Antibody design review: DUF3558 domain-containing protein from Amycolatopsis

Target, DUF3558 domain-containing protein (possibly one domain of it): MWRPTKSDNGCASQKHGFGSVSIYLVPEAGIDQLSPGQGSKIPTRVGSREAVEIPGDAGKQACTVAIAVTKGSRMTASTSLNKGTNEEACALSREIATAAEPELPRGN
Starting design, antibody Fv with heavy and light variable domains: VH: EVQLLESGGGLVQPGGSLRLSCAASGFTSFILESTWVRQAPGKGLEWVSSILPFLGTTYYADSVKGRFTISRDNSKNTLYLQMNSLRAEDTAVYYCAKAVIDLRDMQIRPLWGRGTLVTVSS VL: DIQMTQSPSSLSASVGDRVTITCRASQSVDDYLNWYQQKPGKAPKLLIYAASNLDSGVPSRFSGSGSGTDFTLTISSLQPEDFATYYCQQEYDDPFTFGQGTKLEIK

Predicted structure:
């Protein structure tokens, strides 16, 4: 199975030879405050919520998709791959974010 | 509760084929990995095959390569194991196991099914 | 393939005993090592992941240690419900092999 690192607000997990994924609720910062890292924020939507996609945020083969939960809070889904492309990492981050969106807190 | 339920086991002759299925119920989670593990009667656990959720990355034990195929049907959220050219040594209880993100609390959990018996005998 | 060898193959112990089970990998698996408990007629249950981390809901009397090739599962004070078969599994490289198991029996 995947090798997890757990915390109160989410988890990260690694599969040796494949890559890593993470999902976190960030109650103290919205998507406007999210650093693009080495990439650029691309405005998008997940369901009815505002979101950003950041291909290459952690360098090659990486991508973050972040959903605005409120103006001041977000959920982030991030992927890094040992092999592949930023778009493959984005596809996985997008699948995770899309699956999570209905379960996110509503309103404040 | 999230549960995994295997089906498709039974009695089959050597050289025959079976397809095992694993369905998930009570499910608000994202699947990171799906795995088949088998246990021959009175014996230990043997990892058989795993599949990751994207790119179709698959892994197989040497004992089943070329005979077994792991797959999933995204429309039914169902895991399969197609077993061809069955041999007596394939007789085992077959467990479905998954690593999932529980989307209610954003935590990773292991899930196991109850197993399904495959008997390969004349 | 990475071979996983458990020791002992079987063990008799009494309630309250401290029990140690070892697992040796034929090559380094870093900390990609899991421990499972299995009772007769039941699916395996994950106890320890990444060599030393307890899975959720696992009693604190269970602990894991080691890295590389040598790993240990310890039960600090054996309880009646702990009589089971224990397996290690490496998840460093495919095939993701299990040890042969250690059967823990009541003395």
């Amino acid at each position: 199975m995947w090798r997890p690192t757990k915390s109160d607000n989410g988890c990260a997990s690694q599969k040796h030879g494949f890559g890593s994924v993470s999902i976190y609720l960030v109650p103290e910062a919205g998507i406007d405050q999210l650093s693009p890292g080495q990439g650029s924020k691309i405005p998008t939507r997940v369901g009815s919520r505002e979101a950003v996609e950041i291909p290459g945020d952690a360098g090659k083969q990486a991508c973050t998709v972040a959903i605005a939960v409120t103006k001041g809070s977000r959920m982030t889904a991030s992927t890094s791959l040992n092999k592949g492309t930023n778009e493959e990492a984005c596809a996985l981050s997008r699948e995770i974010a899309t699956a999570a969106e209905p379960e996110l807190p509503r309103g404040n | 509760e999230v549960q995994l339920l295997e089906s498709g086991g039974g009695l089959v002759q050597p050289g025959g084929s079976l397809r095992l299925s694993c369905a998930a119920s009570g499910f608000t989670s994202f699947i990171l990995e799906s795995t088949w593990v088998r246990q021959a009667p009175g014996k230990g656990l043997e990892w058989v095959s795993s599949i990751l959720p994207f790119l179709g990355t698959t892994y197989y034990a040497d004992s089943v390569k070329g005979r077994f195929t792991i797959s999933r049907d995204n429309s039914k959220n169902t895991l399969y194991l197609q077993m061809n050219s069955l041999r007596a040594e394939d007789t085992a209880v077959y467990y479905c196991a998954k690593a999932v993100i529980d989307l209610r609390d954003m935590q990773i959990r292991p899930l196991w099914g109850r197993g399904t018996l495959v008997t390969v005998s004349s | 393939d990475i071979q996983m060898t458990q020791s002992p193959s079987s063990l008799s112990a009494s309630v309250g005993d401290r029990v140690t089970i070892t697992c040796r990998a034929s090559q380094s698996v870093d900390d990609y090592l899991n421990w499972y408990q299995q009772k007769p007629g039941k699916a395996p249950k994950l106890l320890i992941y990444a060599a030393s981390n307890l899975d959720s809901g696992v009693p604190s009397r269970f602990s894991g240690s080691g890295s590389g090739t040598d790993f240990t599962l310890t039960i600090s004070s054996l309880q009646p419900e702990d009589f089971a078969t224990y397996y290690c599994q490496q998840e460093y490289d495919d095939p993701f092999t299990f040890g042969q198991g250690t059967k823990l029996e009541i003395k």

The target belongs to a family named for its unknown function. The site combines the N-terminal stretch from M1 to K15, nearby strand residues F18, V21 and I23, and a helical face running from E88 to E103. It is mixed in character: greasy patches at I23, L92, I96, A99 and A100, basic side chains at R3, K6 and K15, and acids at E88, E95 and E103. In the starting design the heavy chain covers the helix and strands, while the light chain holds the N-terminal stretch. Residues are numbered sequentially along each chain. Structures and effects alike come from a prediction model, and none has been confirmed by experiment. The starting design is the first working design.

1. Heavy L52->K + heavy K98->V + heavy Q107->Y is predicted to weaken binding greatly, so the working design is unchanged. In CDR-H2, L52 rests against target F18. In CDR-H3, the Q107 side chain hydrogen-bonds to the backbone of target S7 and G10, while K98 has no steady contact. The model does not place the new design reliably, so its contacts cannot be read. One likely factor is the charge that lysine brings to the greasy contact with F18.

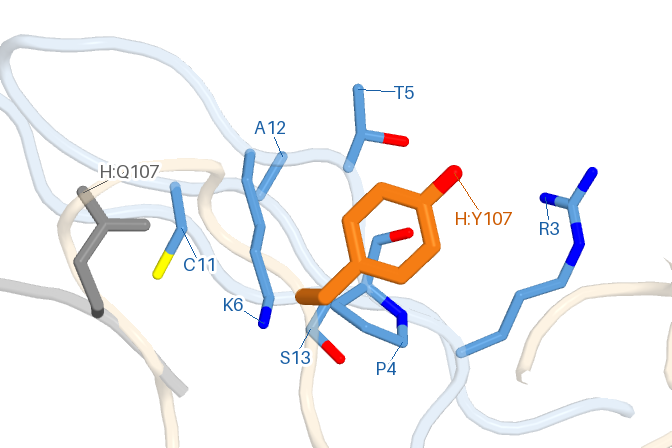
Heavy Q107->Y laid onto the earlier design's pose near target K6, C11 and S13, with the old side chain gray, the new one orange and the target blue. Throughout, dashed lines are the polar contacts of just the one model drawn; the text counts only contacts that most of the models share.

2. Heavy F54->H + light Y32->W + light E91->F is expected to enhance affinity, and it becomes the working design. In CDR-H2, F54 lies on target F18, L81 and L92; H54 keeps L92 and hydrogen-bonds to E95 and the backbone of E88. In CDR-L1, W32 gives up Y32's hydrogen bond to target Q14 but covers R3, Q14, K15 and H16. In CDR-L3, F91 trades E91's hydrogen bond to the M1 backbone for contact with M1 and R3. Histidine's polarity probably suits the acidic helix edge, though the three effects cannot be separated.

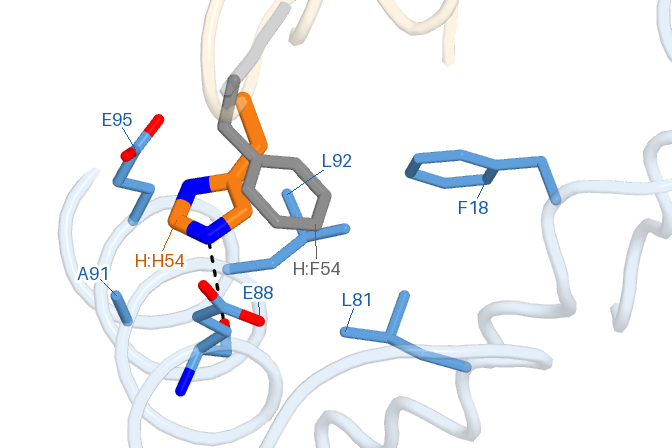
Heavy F54->H beside target E88, L92 and E95.

3. Heavy M106->F + light W32->T + light Y49->W is computed to be strongly unfavorable, and the working design stands. In CDR-H3, F106 keeps M106's contact with target I23 and adds L25, M75 and L104. T32 retains only R3 of the four residues W32 covers, and W49, a framework position, keeps P4 but loses K6. The small threonine probably leaves the basic N-terminal stretch poorly covered; the added contacts at 106 do not make up for the combined change.

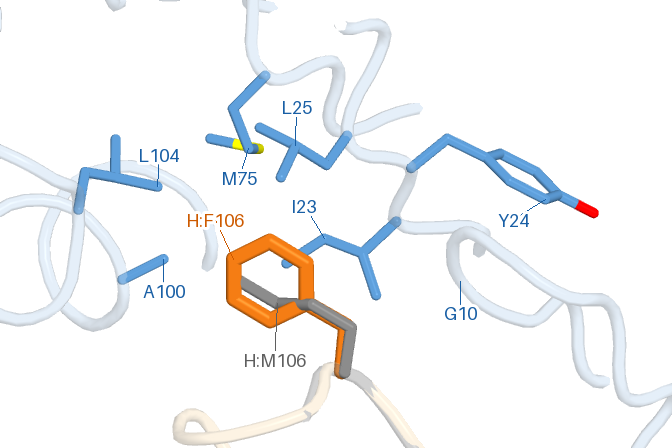
Heavy M106->F among target I23, L25, M75 and L104.

4. Heavy L32->V + heavy H54->K ranks far lower than the working design, which is kept. In CDR-H1, L32 sits against target W2 and V21, and its backbone hydrogen-bonds to W2. H54 makes its polar contacts at E88 and E95. With both changes, the model gives no dependable placement. Lysine should suit those acids by charge, so the old contacts do not explain the result; valine's smaller size at 32 may contribute.

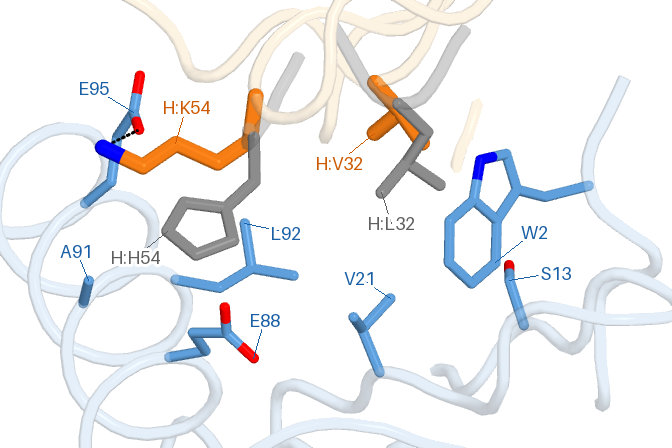
Heavy H54->K and L32->V near target W2, V21, E88 and E95.

5. Heavy L103->H + light Y49->R is expected to reduce affinity substantially, leaving the working design in place. In CDR-H3, L103 covers target A99 and A100; H103 touches E103 instead. On the light chain, Y49 contacts P4 and K6, whereas R49 keeps only a faint contact with P4. Placing a positive arginine near K6 is probably unhelpful, and polar histidine gives up the greasy alanine surface. Either change could matter.

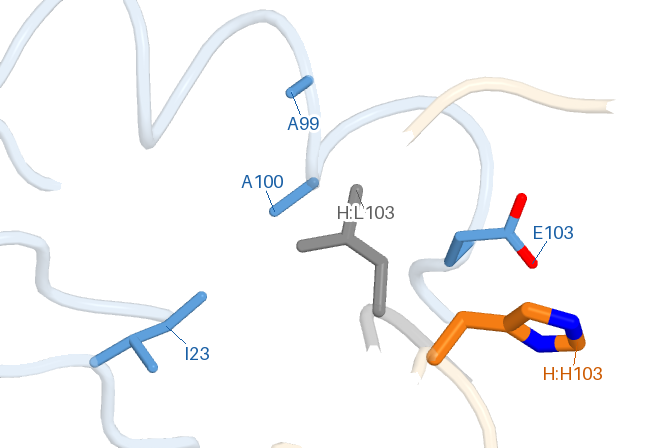
Heavy L103->H near target A99, A100 and E103.

6. Light Y49->W + light F91->Y + light Y92->T is predicted to weaken binding, so the working design carries on. W49 again loses target K6 while holding P4. Y91 keeps M1 and R3 and adds W2. At 92, the backbone hydrogen bond to target H16 survives, but threonine loses the tyrosine side chain's own hydrogen bond and its contact with H16. Threonine's smaller size is a plausible part of the cost.

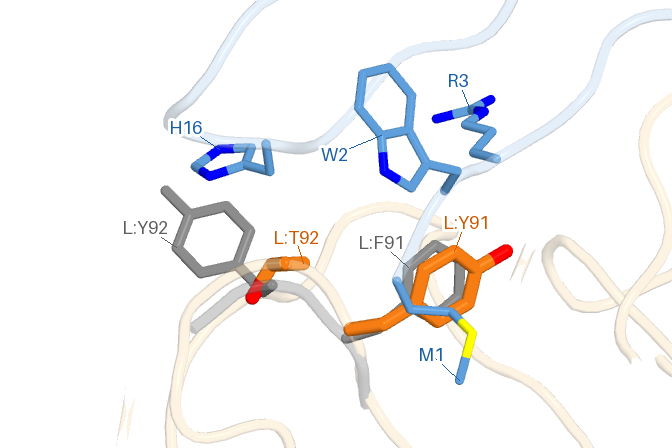
Light F91->Y and Y92->T around target M1, W2, R3 and H16.

7. Heavy T28->L + light A50->R + light Y92->W is computed to be highly unfavorable, and the working design remains. In CDR-H1, L28 still touches target E103. In CDR-L2, R50 loses A50's contact with R3 and only grazes P4. W92 turns up against M1 and R3, with every contact to H16 gone. Two like charges at R50 and target R3 probably disfavor each other, but the loss at H16 may count as well.

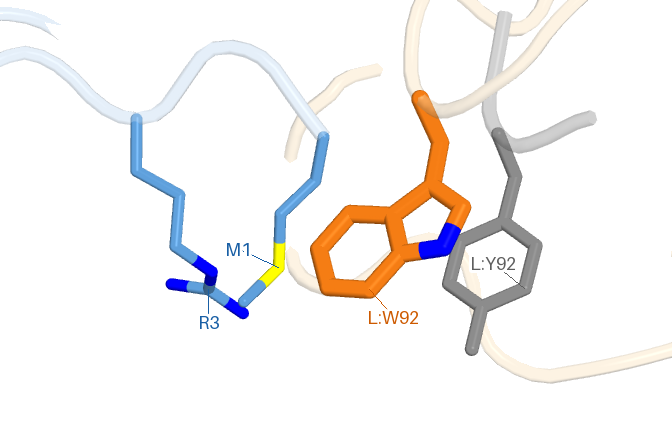
Light Y92->W near target M1 and R3, with the old binder laid onto the new pose.

8. Heavy F30->L + heavy L55->H + light F91->L ranks far below the working design, which does not change. In CDR-H1, F30 spans target L92, E95, I96 and A99; L30 keeps only the last two. In CDR-H2, H55 adds a hydrogen bond to E88, where L55 already made contact. L91 loses F91's firm contacts with M1 and R3. Leucine is smaller than phenylalanine and lacks its ring, which probably explains the thinner coverage at both positions.

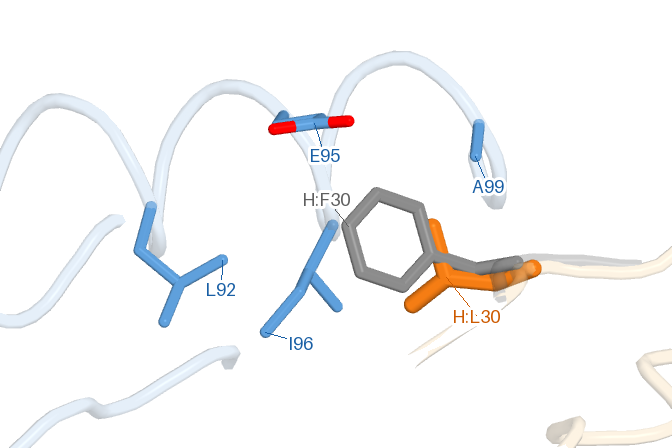
Heavy F30->L against target L92, E95, I96 and A99.

9. Heavy L32->P + heavy Y59->M + light Q89->R is expected to reduce affinity by a wide margin, and the working design is retained. L32 contacts target W2 and V21, with a backbone hydrogen bond to W2; Y59, in CDR-H2, touches K15; Q89, in CDR-L3, has only a weak contact with M1. The new arrangement is not modelled dependably, so no replacement contacts can be given. Proline's smaller side chain may cover W2 and V21 less well, but the blame cannot be divided.

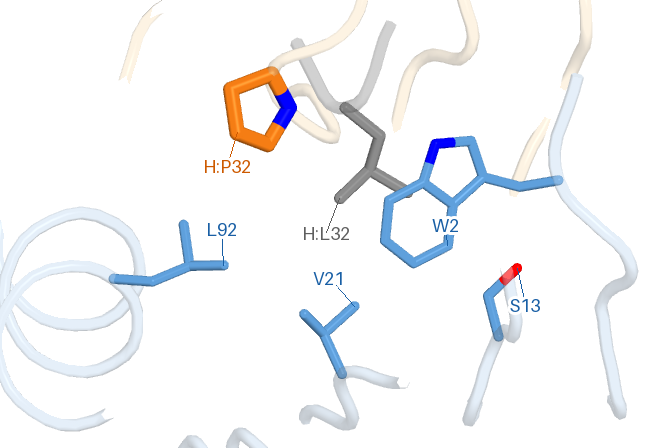
Heavy L32->P laid onto the earlier design's pose near target W2 and V21.

10. Heavy L103->F + light F96->Y is predicted to strengthen binding, and it becomes the working design. F103 keeps target A99 and A100 and extends to I23 and E103. In CDR-L3, F96 has only a slight contact with K15, while Y96 hydrogen-bonds to K15 and to the M1 backbone. The larger ring at 103 and tyrosine's polar hydroxyl at 96 both plausibly help; the pair does not show which matters more.

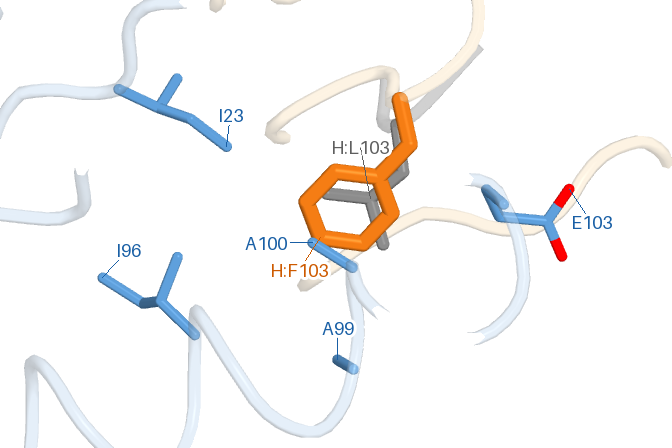
Heavy L103->F among target I23, A99, A100 and E103.

11. Heavy L32->D + heavy E33->L + light F91->W is computed to be very unfavorable, so the working design holds. In CDR-H1, L32 rests on target W2 and V21, while E33 forms a salt bridge with K15 and its side chain hydrogen-bonds to the M1 backbone. F91 touches M1, W2 and R3. The new design has no trustworthy placement. Removing the acid opposite K15 is a likely cost, though the other two changes may share it.

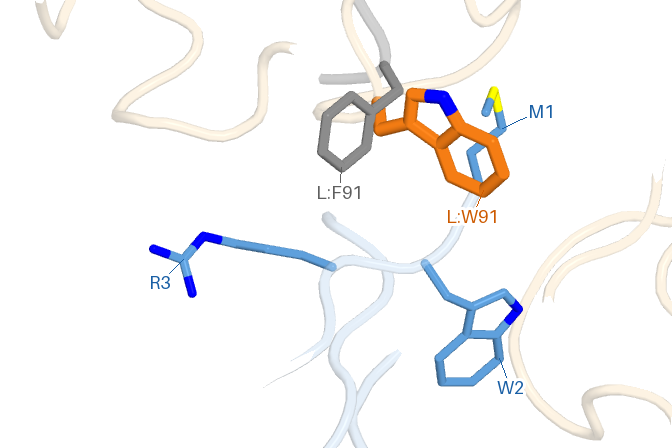
Light F91->W laid onto the earlier design's pose near target M1, W2 and R3.

12. Heavy F103->L + light F91->W + light Y96->F ranks lower, and the working design is kept. L103 retains target A99 and A100 but loses I23 and E103. W91 touches only M1, without W2 or R3. F96 loses both hydrogen bonds and has just a slight contact with K15. Phenylalanine lacks the hydroxyl of tyrosine, which fits the lost polar contacts; the drop still belongs to all three mutations together.

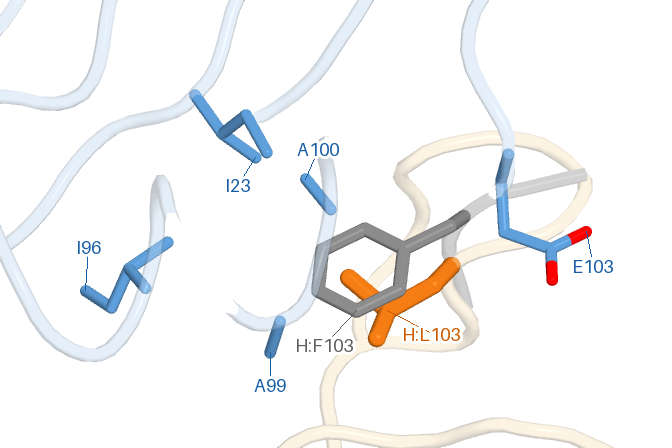
Heavy F103->L near target I23, A99, A100 and E103.

13. Heavy P53->R + heavy I108->T is expected to enhance affinity, and it becomes the working design. In CDR-H2, P53 has no steady contact, while R53 forms a salt bridge with target E95. In CDR-H3, I108 lies against C11 and S13; T108 gives up C11 but hydrogen-bonds to S13. Opposite charges at 53 and a polar match at 108 are reasonable explanations, not separately tested here.

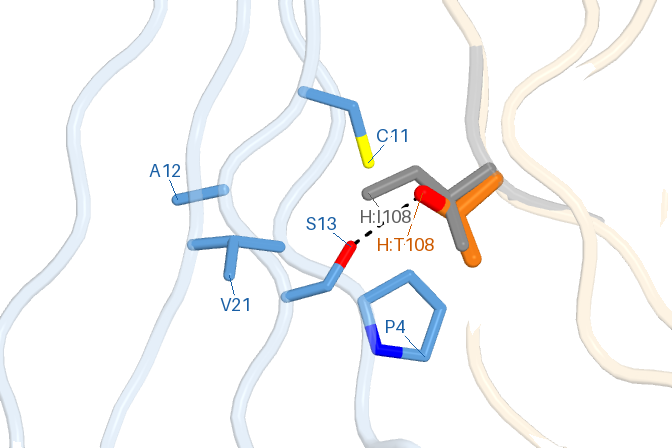
Heavy I108->T near target C11 and S13.

14. Heavy M106->V + light Y92->N is computed to be unfavorable, leaving the working design as it is. V106 still touches target I23 and gains a backbone hydrogen bond to K6, but loses the backbone pairing with C11. N92 keeps its backbone hydrogen bond and contact with H16 without the side-chain hydrogen bond. Nearby, Q107 loses its hydrogen bonds to the backbone of S7 and G10. Both new side chains are smaller, which may loosen the fit.

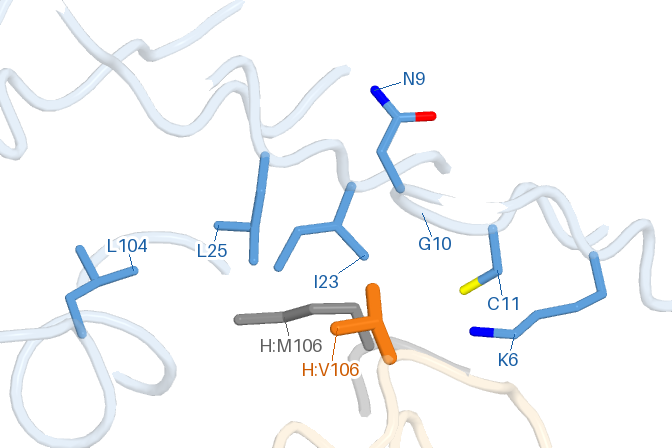
Heavy M106->V near target K6, G10, C11 and I23.

15. Heavy R53->T + light F91->M leaves predicted affinity about the same, and the working design is not replaced. T53 loses the salt bridge and has only a faint contact with target E95. M91 keeps M1 but not W2 or R3. Elsewhere, light S56 gains a hydrogen bond to K6, and heavy P110 reaches M1. These gains may offset the losses, but the contacts do not settle why the result is so even.

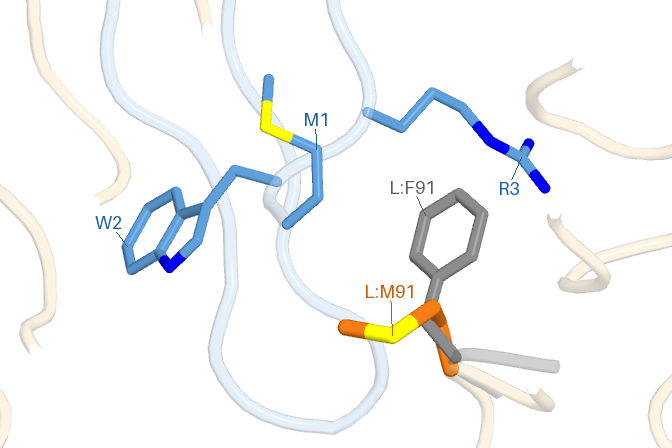
Light F91->M near target M1, W2 and R3.

16. Heavy F103->M + light F91->Y ranks level with the working design, which is retained. M103 keeps target I23, A99, A100 and E103 and adds I96. Y91 holds M1 and R3 but loses W2, and E33 no longer hydrogen-bonds to W2. Methionine is also large and nonpolar, so it probably serves this greasy patch much as phenylalanine does.

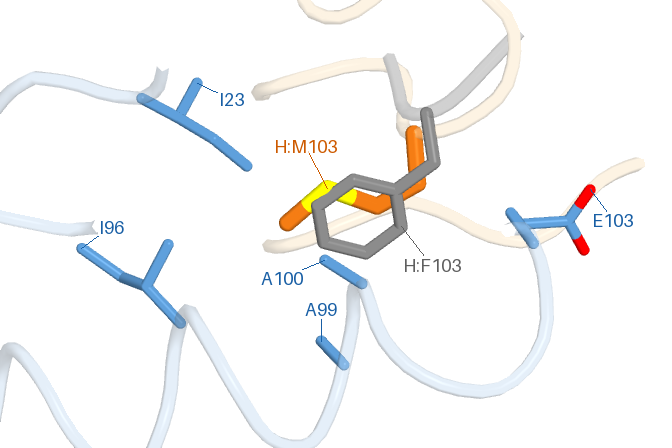
Heavy F103->M among target I23, I96, A99, A100 and E103.

The best design overall is therefore the one set by heavy P53->R + heavy I108->T, built on the earlier gains. It is predicted to bind far more strongly than the starting design, from which it differs at heavy 53, 54, 103 and 108 and light 32, 91 and 96.

Final design, heavy and light variable domains: VH: EVQLLESGGGLVQPGGSLRLSCAASGFTSFILESTWVRQAPGKGLEWVSSILRHLGTTYYADSVKGRFTISRDNSKNTLYLQMNSLRAEDTAVYYCAKAVIDFRDMQTRPLWGRGTLVTVSS VL: DIQMTQSPSSLSASVGDRVTITCRASQSVDDWLNWYQQKPGKAPKLLIYAASNLDSGVPSRFSGSGSGTDFTLTISSLQPEDFATYYCQQFYDDPYTFGQGTKLEIK

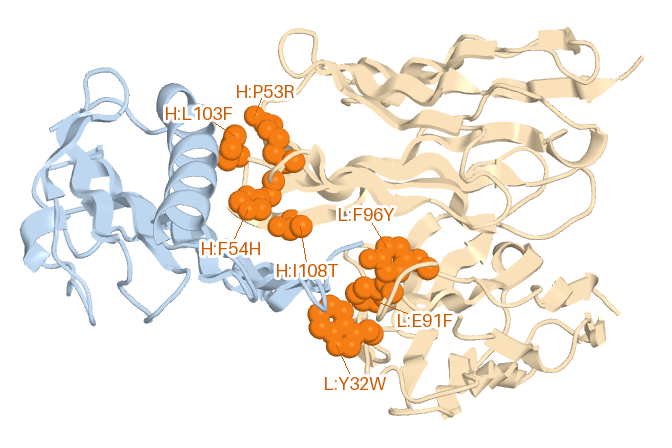
The whole final complex, with the target pale blue, the binder pale orange and the side chains that differ from the start shown as orange spheres.

What this target wants from a binder

The predictions favor a greasy heavy-chain center with polar contacts around it. Heavy 103 wants a large nonpolar side chain: phenylalanine and methionine both cover target I23, A99 and A100, while histidine appears in a much weaker design. Heavy F30 suits the L92 and I96 face, and heavy L32 suits W2 and V21; valine, proline and aspartate at 32 all occur in designs that fare badly. Keep heavy E33 opposite K15, and Q107 where it can reach the S7 and G10 backbone. Methionine is the safest choice seen at heavy 106, and threonine at 108 suits S13. Heavy R53 can pair with E95, but threonine there, in a paired change, costs nothing overall, so that salt bridge looks optional.

On the light chain, the N-terminal stretch favors aromatic side chains: tryptophan at 32 and tyrosine at 92, where threonine, tryptophan and asparagine all accompany losses. Tyrosine at 96 offers K15 a polar partner. Position 91 is more tolerant: phenylalanine works well, and tyrosine or methionine can match it in some combinations, but leucine and tryptophan appear only in weaker designs. Avoid adding arginine at light 49 or 50, close to target K6 and R3. Since every design changes at least two residues, these preferences are best treated as leads to test one mutation at a time.